Nanobody variants against a peptidase A2 domain-containing protein

The target was a peptidase A2 domain-containing protein from the Microgenomates group: MALIFPFEKRTSSIFKEVFRPVAQVFLYSEAKKIWYEIWMIVDTGADYTLLPKHLADRLGIDLNKECQLFKTSGIGGEEKVYLKKNLKVKIGNWARVVPVGFLNKENIPPLLGRQGFLETFEVLFSSNHTINFSVK

The starting nanobody, numbered sequentially along its chain, was: QLQLQESGPGLVKPSETLSLTCTVSGGFILDWFILWSWIRQPPGKGLEWIGHIDYEGNTNYNPSLKNRVTISVDTSKNQFSLKLSSVTAADTAVYYCARLLVPKGKYDSRGQGTLVTVSS

The two are predicted to dock like this:
Amino acid sequence: MALIFPFEKRTSSIFKEVFRPVAQVFLYSEAKKIWYEIWMIVDTGADYTLLPKHLADRLGIDLNKECQLFKTSGIGGEEKVYLKKNLKVKIGNWARVVPVGFLNKENIPPLLGRQGFLETFEVLFSSNHTINFSVK
Amino acid sequence: QLQLQESGPGLVKPSETLSLTCTVSGGFILDWFILWSWIRQPPGKGLEWIGHIDYEGNTNYNPSLKNRVTISVDTSKNQFSLKLSSVTAADTAVYYCARLLVPKGKYDSRGQGTLVTVSS
Repeated sequence: MALIFPFEKRTSSIFKEVFRPVAQVFLYSEAKKIWYEIWMIVDTGADYTLLPKHLADRLGIDLNKECQLFKTSGIGGEEKVYLKKNLKVKIGNWARVVPVGFLNKENIPPLLGRQGFLETFEVLFSSNHTINFSVK
Repeated sequence: QLQLQESGPGLVKPSETLSLTCTVSGGFILDWFILWSWIRQPPGKGLEWIGHIDYEGNTNYNPSLKNRVTISVDTSKNQFSLKLSSVTAADTAVYYCARLLVPKGKYDSRGQGTLVTVSS
């Protein structure tokens, strides 16, 4: 049994059209006792799931109390990451508890990463521009 | 569960500005893959697209309305809004907020609608 999403088609000034793998994901708010829907880029290059920081407020997550703060270095300078070790995340009927980094950067897409999530599925990137999730 | 709910005055005087708000629950207004949209249905007529706004604040409006339409977001309240200026009786309609899901190219969620009457 597979869960299938079409790629997101975008206009590109360089390539005319690009197609990006995206998935319908649900994030659980323990504070509000509901699942929030968000679409994310499926990013096999991401070690863990990365979200813009403003999503934490909507989810009722207190970054100072519930997250471990660390800093990373990059070409553009230092970046803060608020790591929540145990966020409930689901796709279709498959739920996982995963680490999630909240980035102090608002102009990034949500990135669905490997640790505890992508690595627990068989994931097919099809030439028909769909992404297929299944379990053995 | 994602829900959209329209709110605002049901009666607007001619030449004034119609102002509506859509509250989004169970989702995020700054979702990269969603166009937050306003549509309307005048009495006895079909649906008319008004416009939409994306996560970056980029708007697209129906050309027949574009000089009178403003769509905006309020991220702190998880809401988006419609302002339609200089209204006439022709703007009387049921107004709906809706979500266009970009990967599927379809509206997959819509509010229940709110009637706005333009009358003296």

All structures and binding effects were computed, and none was checked by experiment.

The first candidate, D31E+W32E, ranked far worse than the start. In the binder's CDR1, Asp31 had rested against target Ile38 and Trp39 and hydrogen-bonded to the Trp39 backbone, while binder Trp32 had covered the target loop from Asn107 to Pro110. The variant could not be placed reliably, and either glutamate could have been responsible.

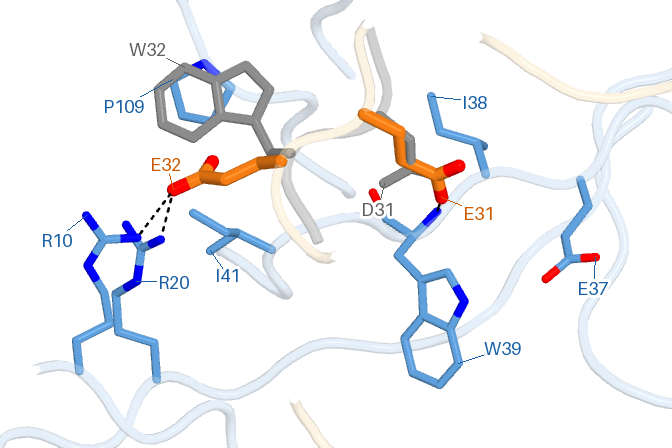
D31E+W32E is shown near target Ile38, Trp39 and Pro109, with old side chains gray, new ones orange and target residues blue. Only one of the repeated predictions is pictured each time, with dashes for its possible hydrogen bonds; only those that persist from model to model count as bonds in the text.

D31E+P103A was less likely to bind, by the model. It lengthened the acid at position 31 and removed a CDR3 proline that had lain against target Val22 and Trp39. No dependable complex emerged, and the two effects could not be separated.

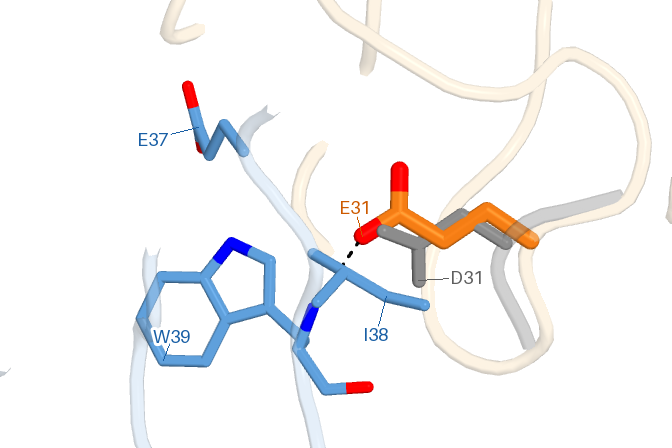
D31E is shown beside target Glu37, Ile38 and Trp39.

R99A+V102Q, both in CDR3, was predicted to be severely damaging. Binder Arg99 had formed a salt bridge with target Glu37, whereas binder Val102 had only grazed target Glu8. Losing the charge pair seemed the likelier cause, although neither substitution was isolated and the new binding geometry was uncertain.

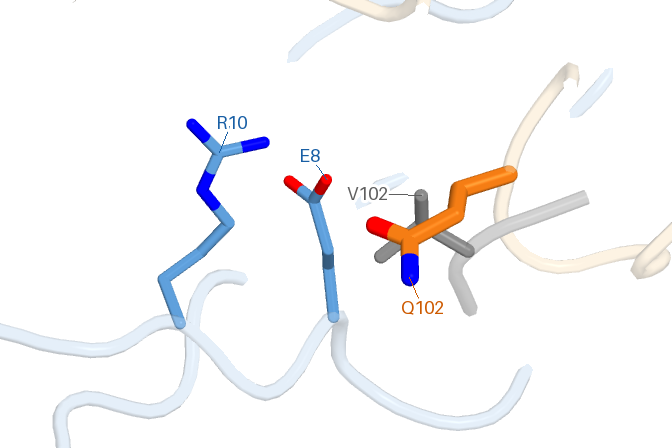
V102Q is shown with target Glu8 and Arg10.

With F28L+D31L, the modelled interaction got weaker. Phe28 in CDR1 had nestled among target Leu27, Tyr36, Glu37 and Ile38 and the helix residues Leu55, Arg58 and Leu59. Leucine offered less surface there, and at position 31 it could make no side-chain hydrogen bond. Either loss may have mattered, but there was no trustworthy structure to consult.

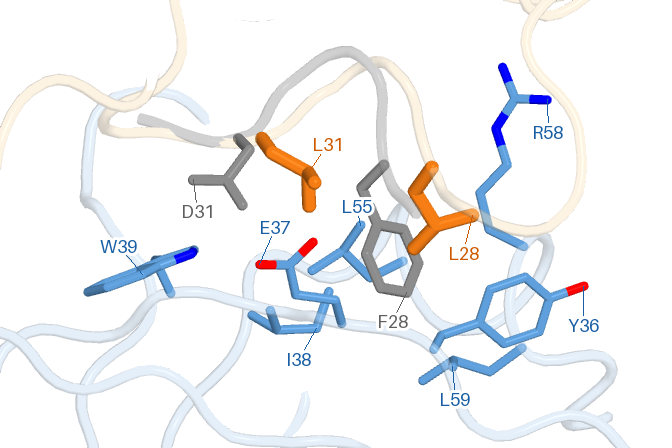
F28L+D31L is shown among target Tyr36, Ile38, Trp39, Leu55 and Arg58.

W32F was predicted to be tolerated, ranking about level with the start, which remained the working design. Phenylalanine kept contact with target Ile108 and Pro109 but gave up Asn107, Pro110 and a hydrogen bond to the Ile108 backbone. A nonpolar ring was apparently enough against this loop, even without that bond.

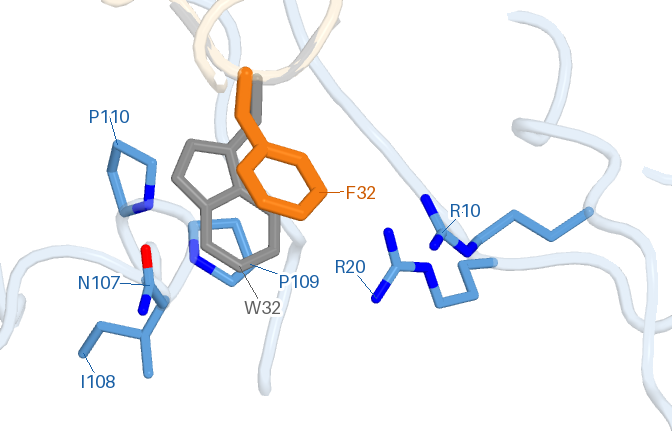
W32F is shown against the target loop from Asn107 to Pro110.

G26D also left the ranking essentially unchanged and was not kept. This CDR1 position retained its main-chain hydrogen bond with target Glu37, and the aspartate reached target Ile34. Binder Val24 and Gly27 gained backbone hydrogen bonds to target Arg58, while binder Phe28 and Trp32 lost touch with target Glu37 and Pro110, respectively. The gains and losses may have cancelled.

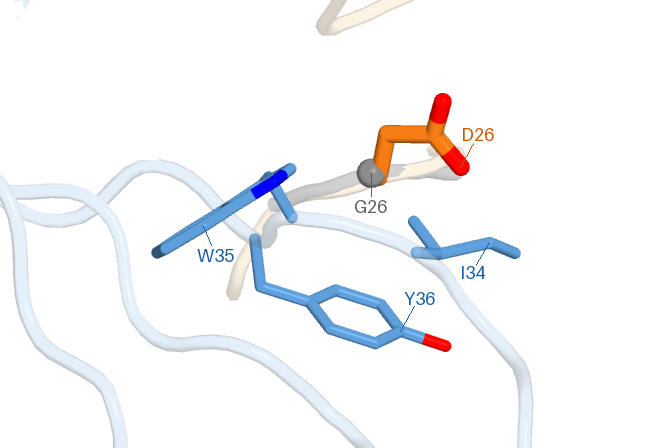
G26D is shown beside target Ile34, Trp35 and Tyr36.

D31F+L101I ranked far below the working design. A bulky ring replaced the aspartate that had bonded to the backbone of target Trp39, and the CDR3 leucine touching that same tryptophan changed shape. The model found no convincing arrangement, and this pair alone could not show which substitution was at fault.

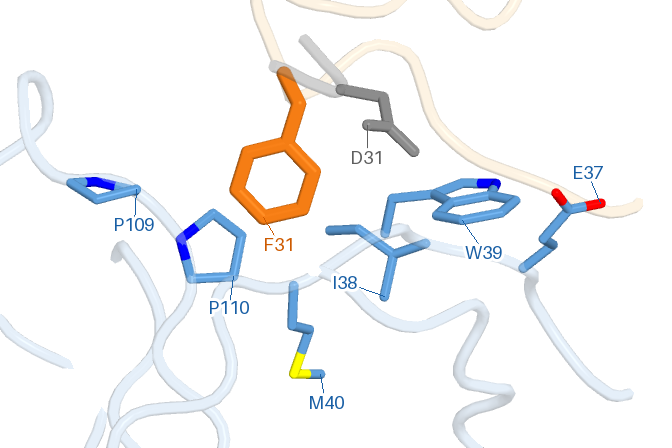
D31F is overlaid on the earlier design's pose, near target Ile38, Trp39 and Met40.

L101I alone made the modelled interaction much stronger and became the working design. Isoleucine touched target Trp39 as leucine had, and binder Lys104 now met that tryptophan too. Branching closer to the backbone may have settled CDR3 more snugly around the ring. The result also pointed to D31F as the harmful half of the preceding pair.

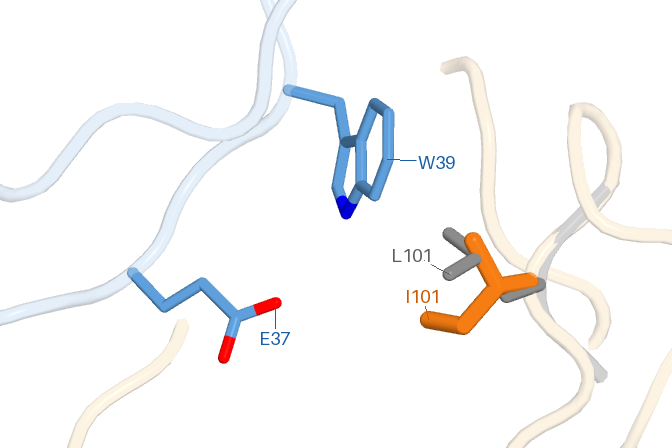
L101I is shown with target Glu37 and Trp39.

W32Y+V102L ranked worse than this new working design. Binder Tyr32 touched target Arg10, Ile108 and Pro109, but lacked tryptophan's contact with Asn107 and its bond to the Ile108 backbone. Binder Leu102 made no lasting contact where valine had brushed target Glu8. Gains elsewhere, including binder Phe33 against target Pro109, evidently did not compensate.

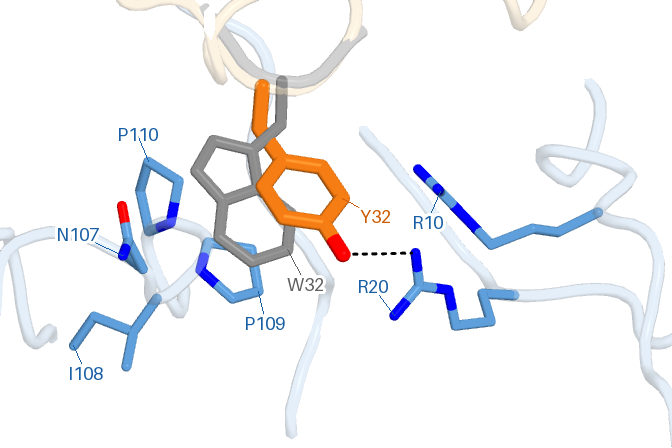
W32Y is shown near target Arg10, Asn107, Ile108 and Pro109.

W32Y by itself was predicted to be highly damaging. The ring again stayed on target Ile108 and Pro109 while losing Asn107 and the backbone hydrogen bond. Phenylalanine had shed those interactions harmlessly in the starting design, so their loss was an incomplete explanation. Tyrosine's hydroxyl may have been poorly accommodated beside this loop.

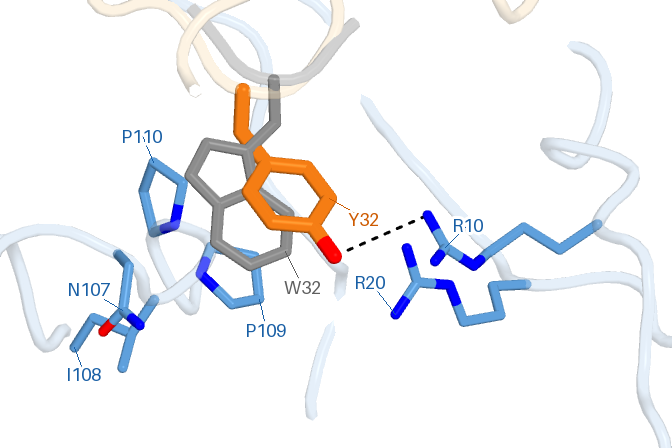
W32Y is shown with target Arg20 and the loop from Asn107 to Pro110.

D31E on its own made the nanobody much less likely to bind, by the model, and left its placement unresolved. Glutamate preserved the charge while adding a methylene group. This suggested that aspartate's short reach mattered for fitting against target Ile38 and bonding to the Trp39 backbone.

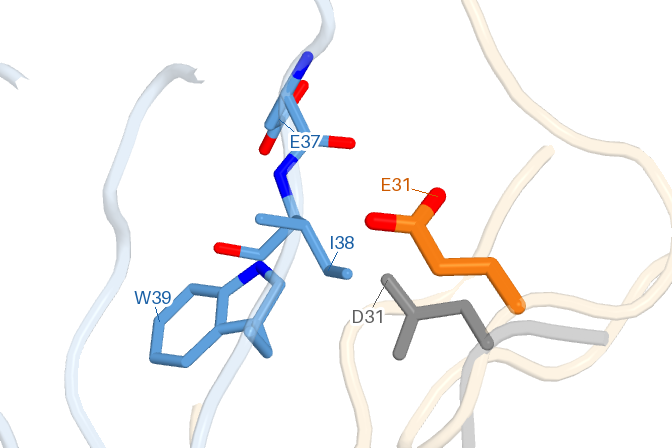
D31E is shown along the target strand at Glu37, Ile38 and Trp39.

F28Y greatly weakened the modelled interaction. Phenylalanine had contacted target Leu27, Tyr36, Ile38, Leu55, Arg58 and Leu59, whereas tyrosine reached only His54 and Arg58. The backbone bond between binder Gly26 and target Glu37 also disappeared, despite new polar contacts elsewhere. The largely hydrophobic pocket probably could not accept a hydroxyl, which would have displaced the ring and shifted CDR1.

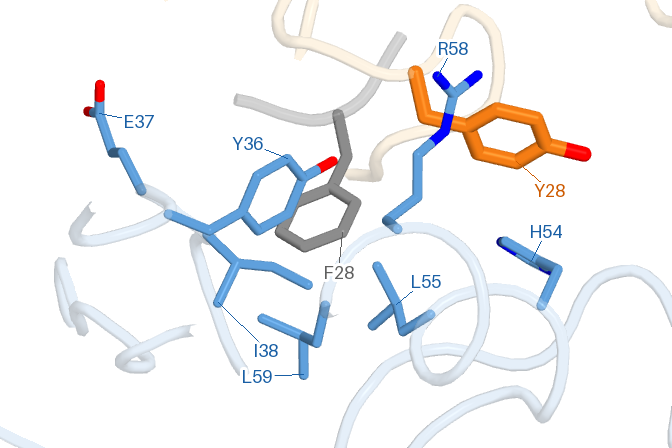
F28Y is shown among target Tyr36, Ile38, His54, Leu55 and Arg58.

L35K was predicted to be advantageous and joined L101I in the working design. Neither leucine nor lysine at this CDR1 position touched the target consistently, so the contacts did not explain the gain. An indirect effect on loop shape or overall charge was possible.

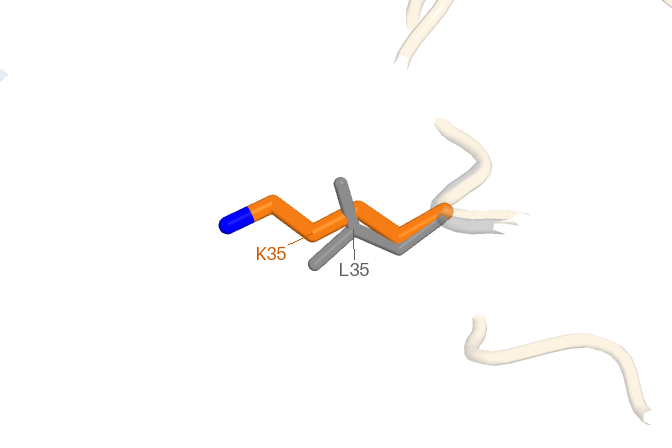
L35K is shown with no target residue near enough to be drawn.

W32Y, now on the design carrying Lys35, ranked far worse. Tyrosine kept target Ile108 and Pro109 but lost Asn107, and binder Asp31 slipped away from target Ile38. Here the tryptophan had made no hydrogen bond to the loop in the first place, strengthening the inference that tyrosine itself fitted poorly.

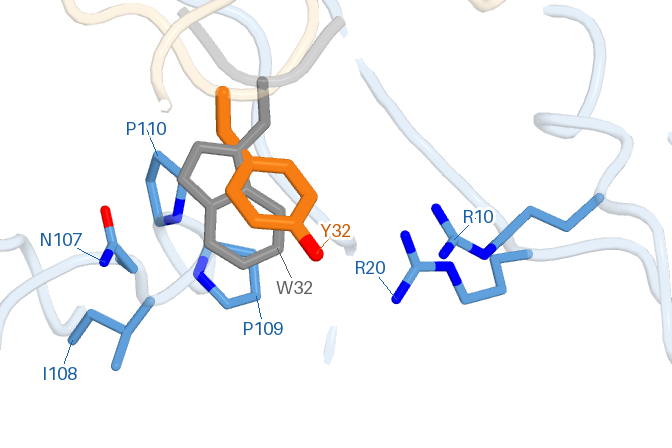
W32Y is shown beside target Asn107, Ile108, Pro109 and Pro110.

With G26F+K104Y, the modelled interaction got stronger, and both substitutions were carried forward. Binder Phe26 leaned on target Ile34 while preserving the main-chain bond with Glu37. In CDR3, Tyr104 kept lysine's contact with target Trp39 and extended to Pro6. An unfavorable approach between binder Asp108 and target Glu37 also vanished. The rings plausibly buried more nonpolar surface, but neither could be credited separately.

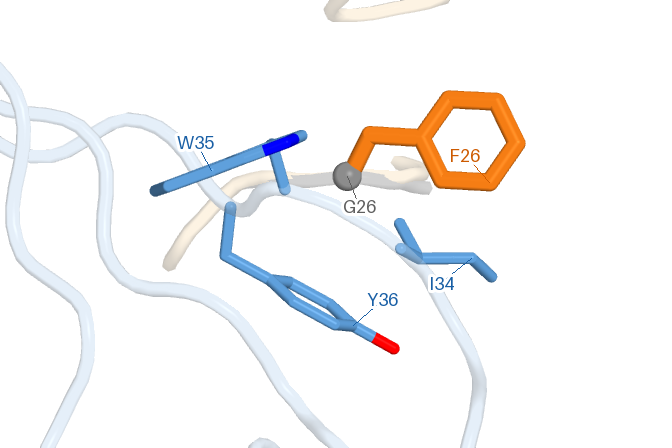
G26F is shown next to target Ile34, Trp35 and Tyr36.

D31T was predicted to do heavy damage. Threonine only skimmed target Ile38 and Trp39, and the hydrogen bond to the Trp39 backbone was gone. Binder Trp32 gained contact with target Pro110 and binder Tyr55 bonded to target Arg10, but these seemingly could not replace the carboxylate's hold on the strand.

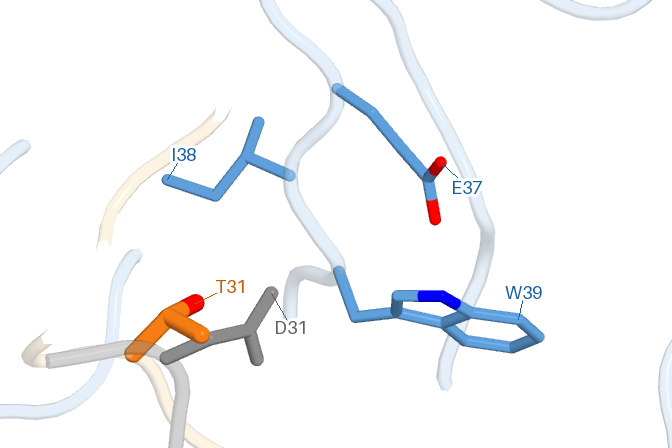
D31T is shown with target Glu37, Ile38 and Trp39.

The best design overall carried G26F+L35K+L101I+K104Y, ranked far better than the start and had a confidently modelled interface: QLQLQESGPGLVKPSETLSLTCTVSFGFILDWFIKWSWIRQPPGKGLEWIGHIDYEGNTNYNPSLKNRVTISVDTSKNQFSLKLSSVTAADTAVYYCARLIVPYGKYDSRGQGTLVTVSS

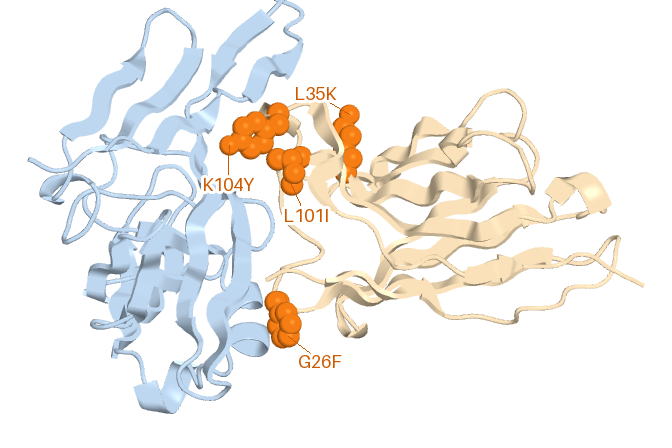
The whole final complex is shown with the target pale blue, the binder pale orange and side chains that differ from the start as orange spheres.

Taken together, the predictions favored a binder that gripped the target strand around Glu37 to Trp39 with both CDR1 and CDR3. In CDR1, they preferred Phe28 in the hydrophobic pocket between strand and helix, Asp31 bonded to the backbone of target Trp39, and Trp32 against target Ile108 and Pro109, with phenylalanine tolerated at 32 in the starting design. Binder position 26 bonded through its main chain and accepted quite different side chains. Binder Leu30 touched target His54, binder Phe33 spanned target Val22 and Trp39 to Ile41, and framework Asn78 met target Arg58, though none of these was varied.

In CDR3, the model favored branched, nonpolar Ile101 against target Trp39, with binder Pro103 nearby and binder Arg99 paired with target Glu37. Lysine at binder position 35 helped without a direct contact, and aromatic rings at 26 and 104 helped as a pair. The predictions argued most clearly against tyrosine at binder positions 28 or 32 and against replacing Asp31, even with glutamate. Removing Arg99 or Pro103 also looked risky, although that evidence came only from combined substitutions.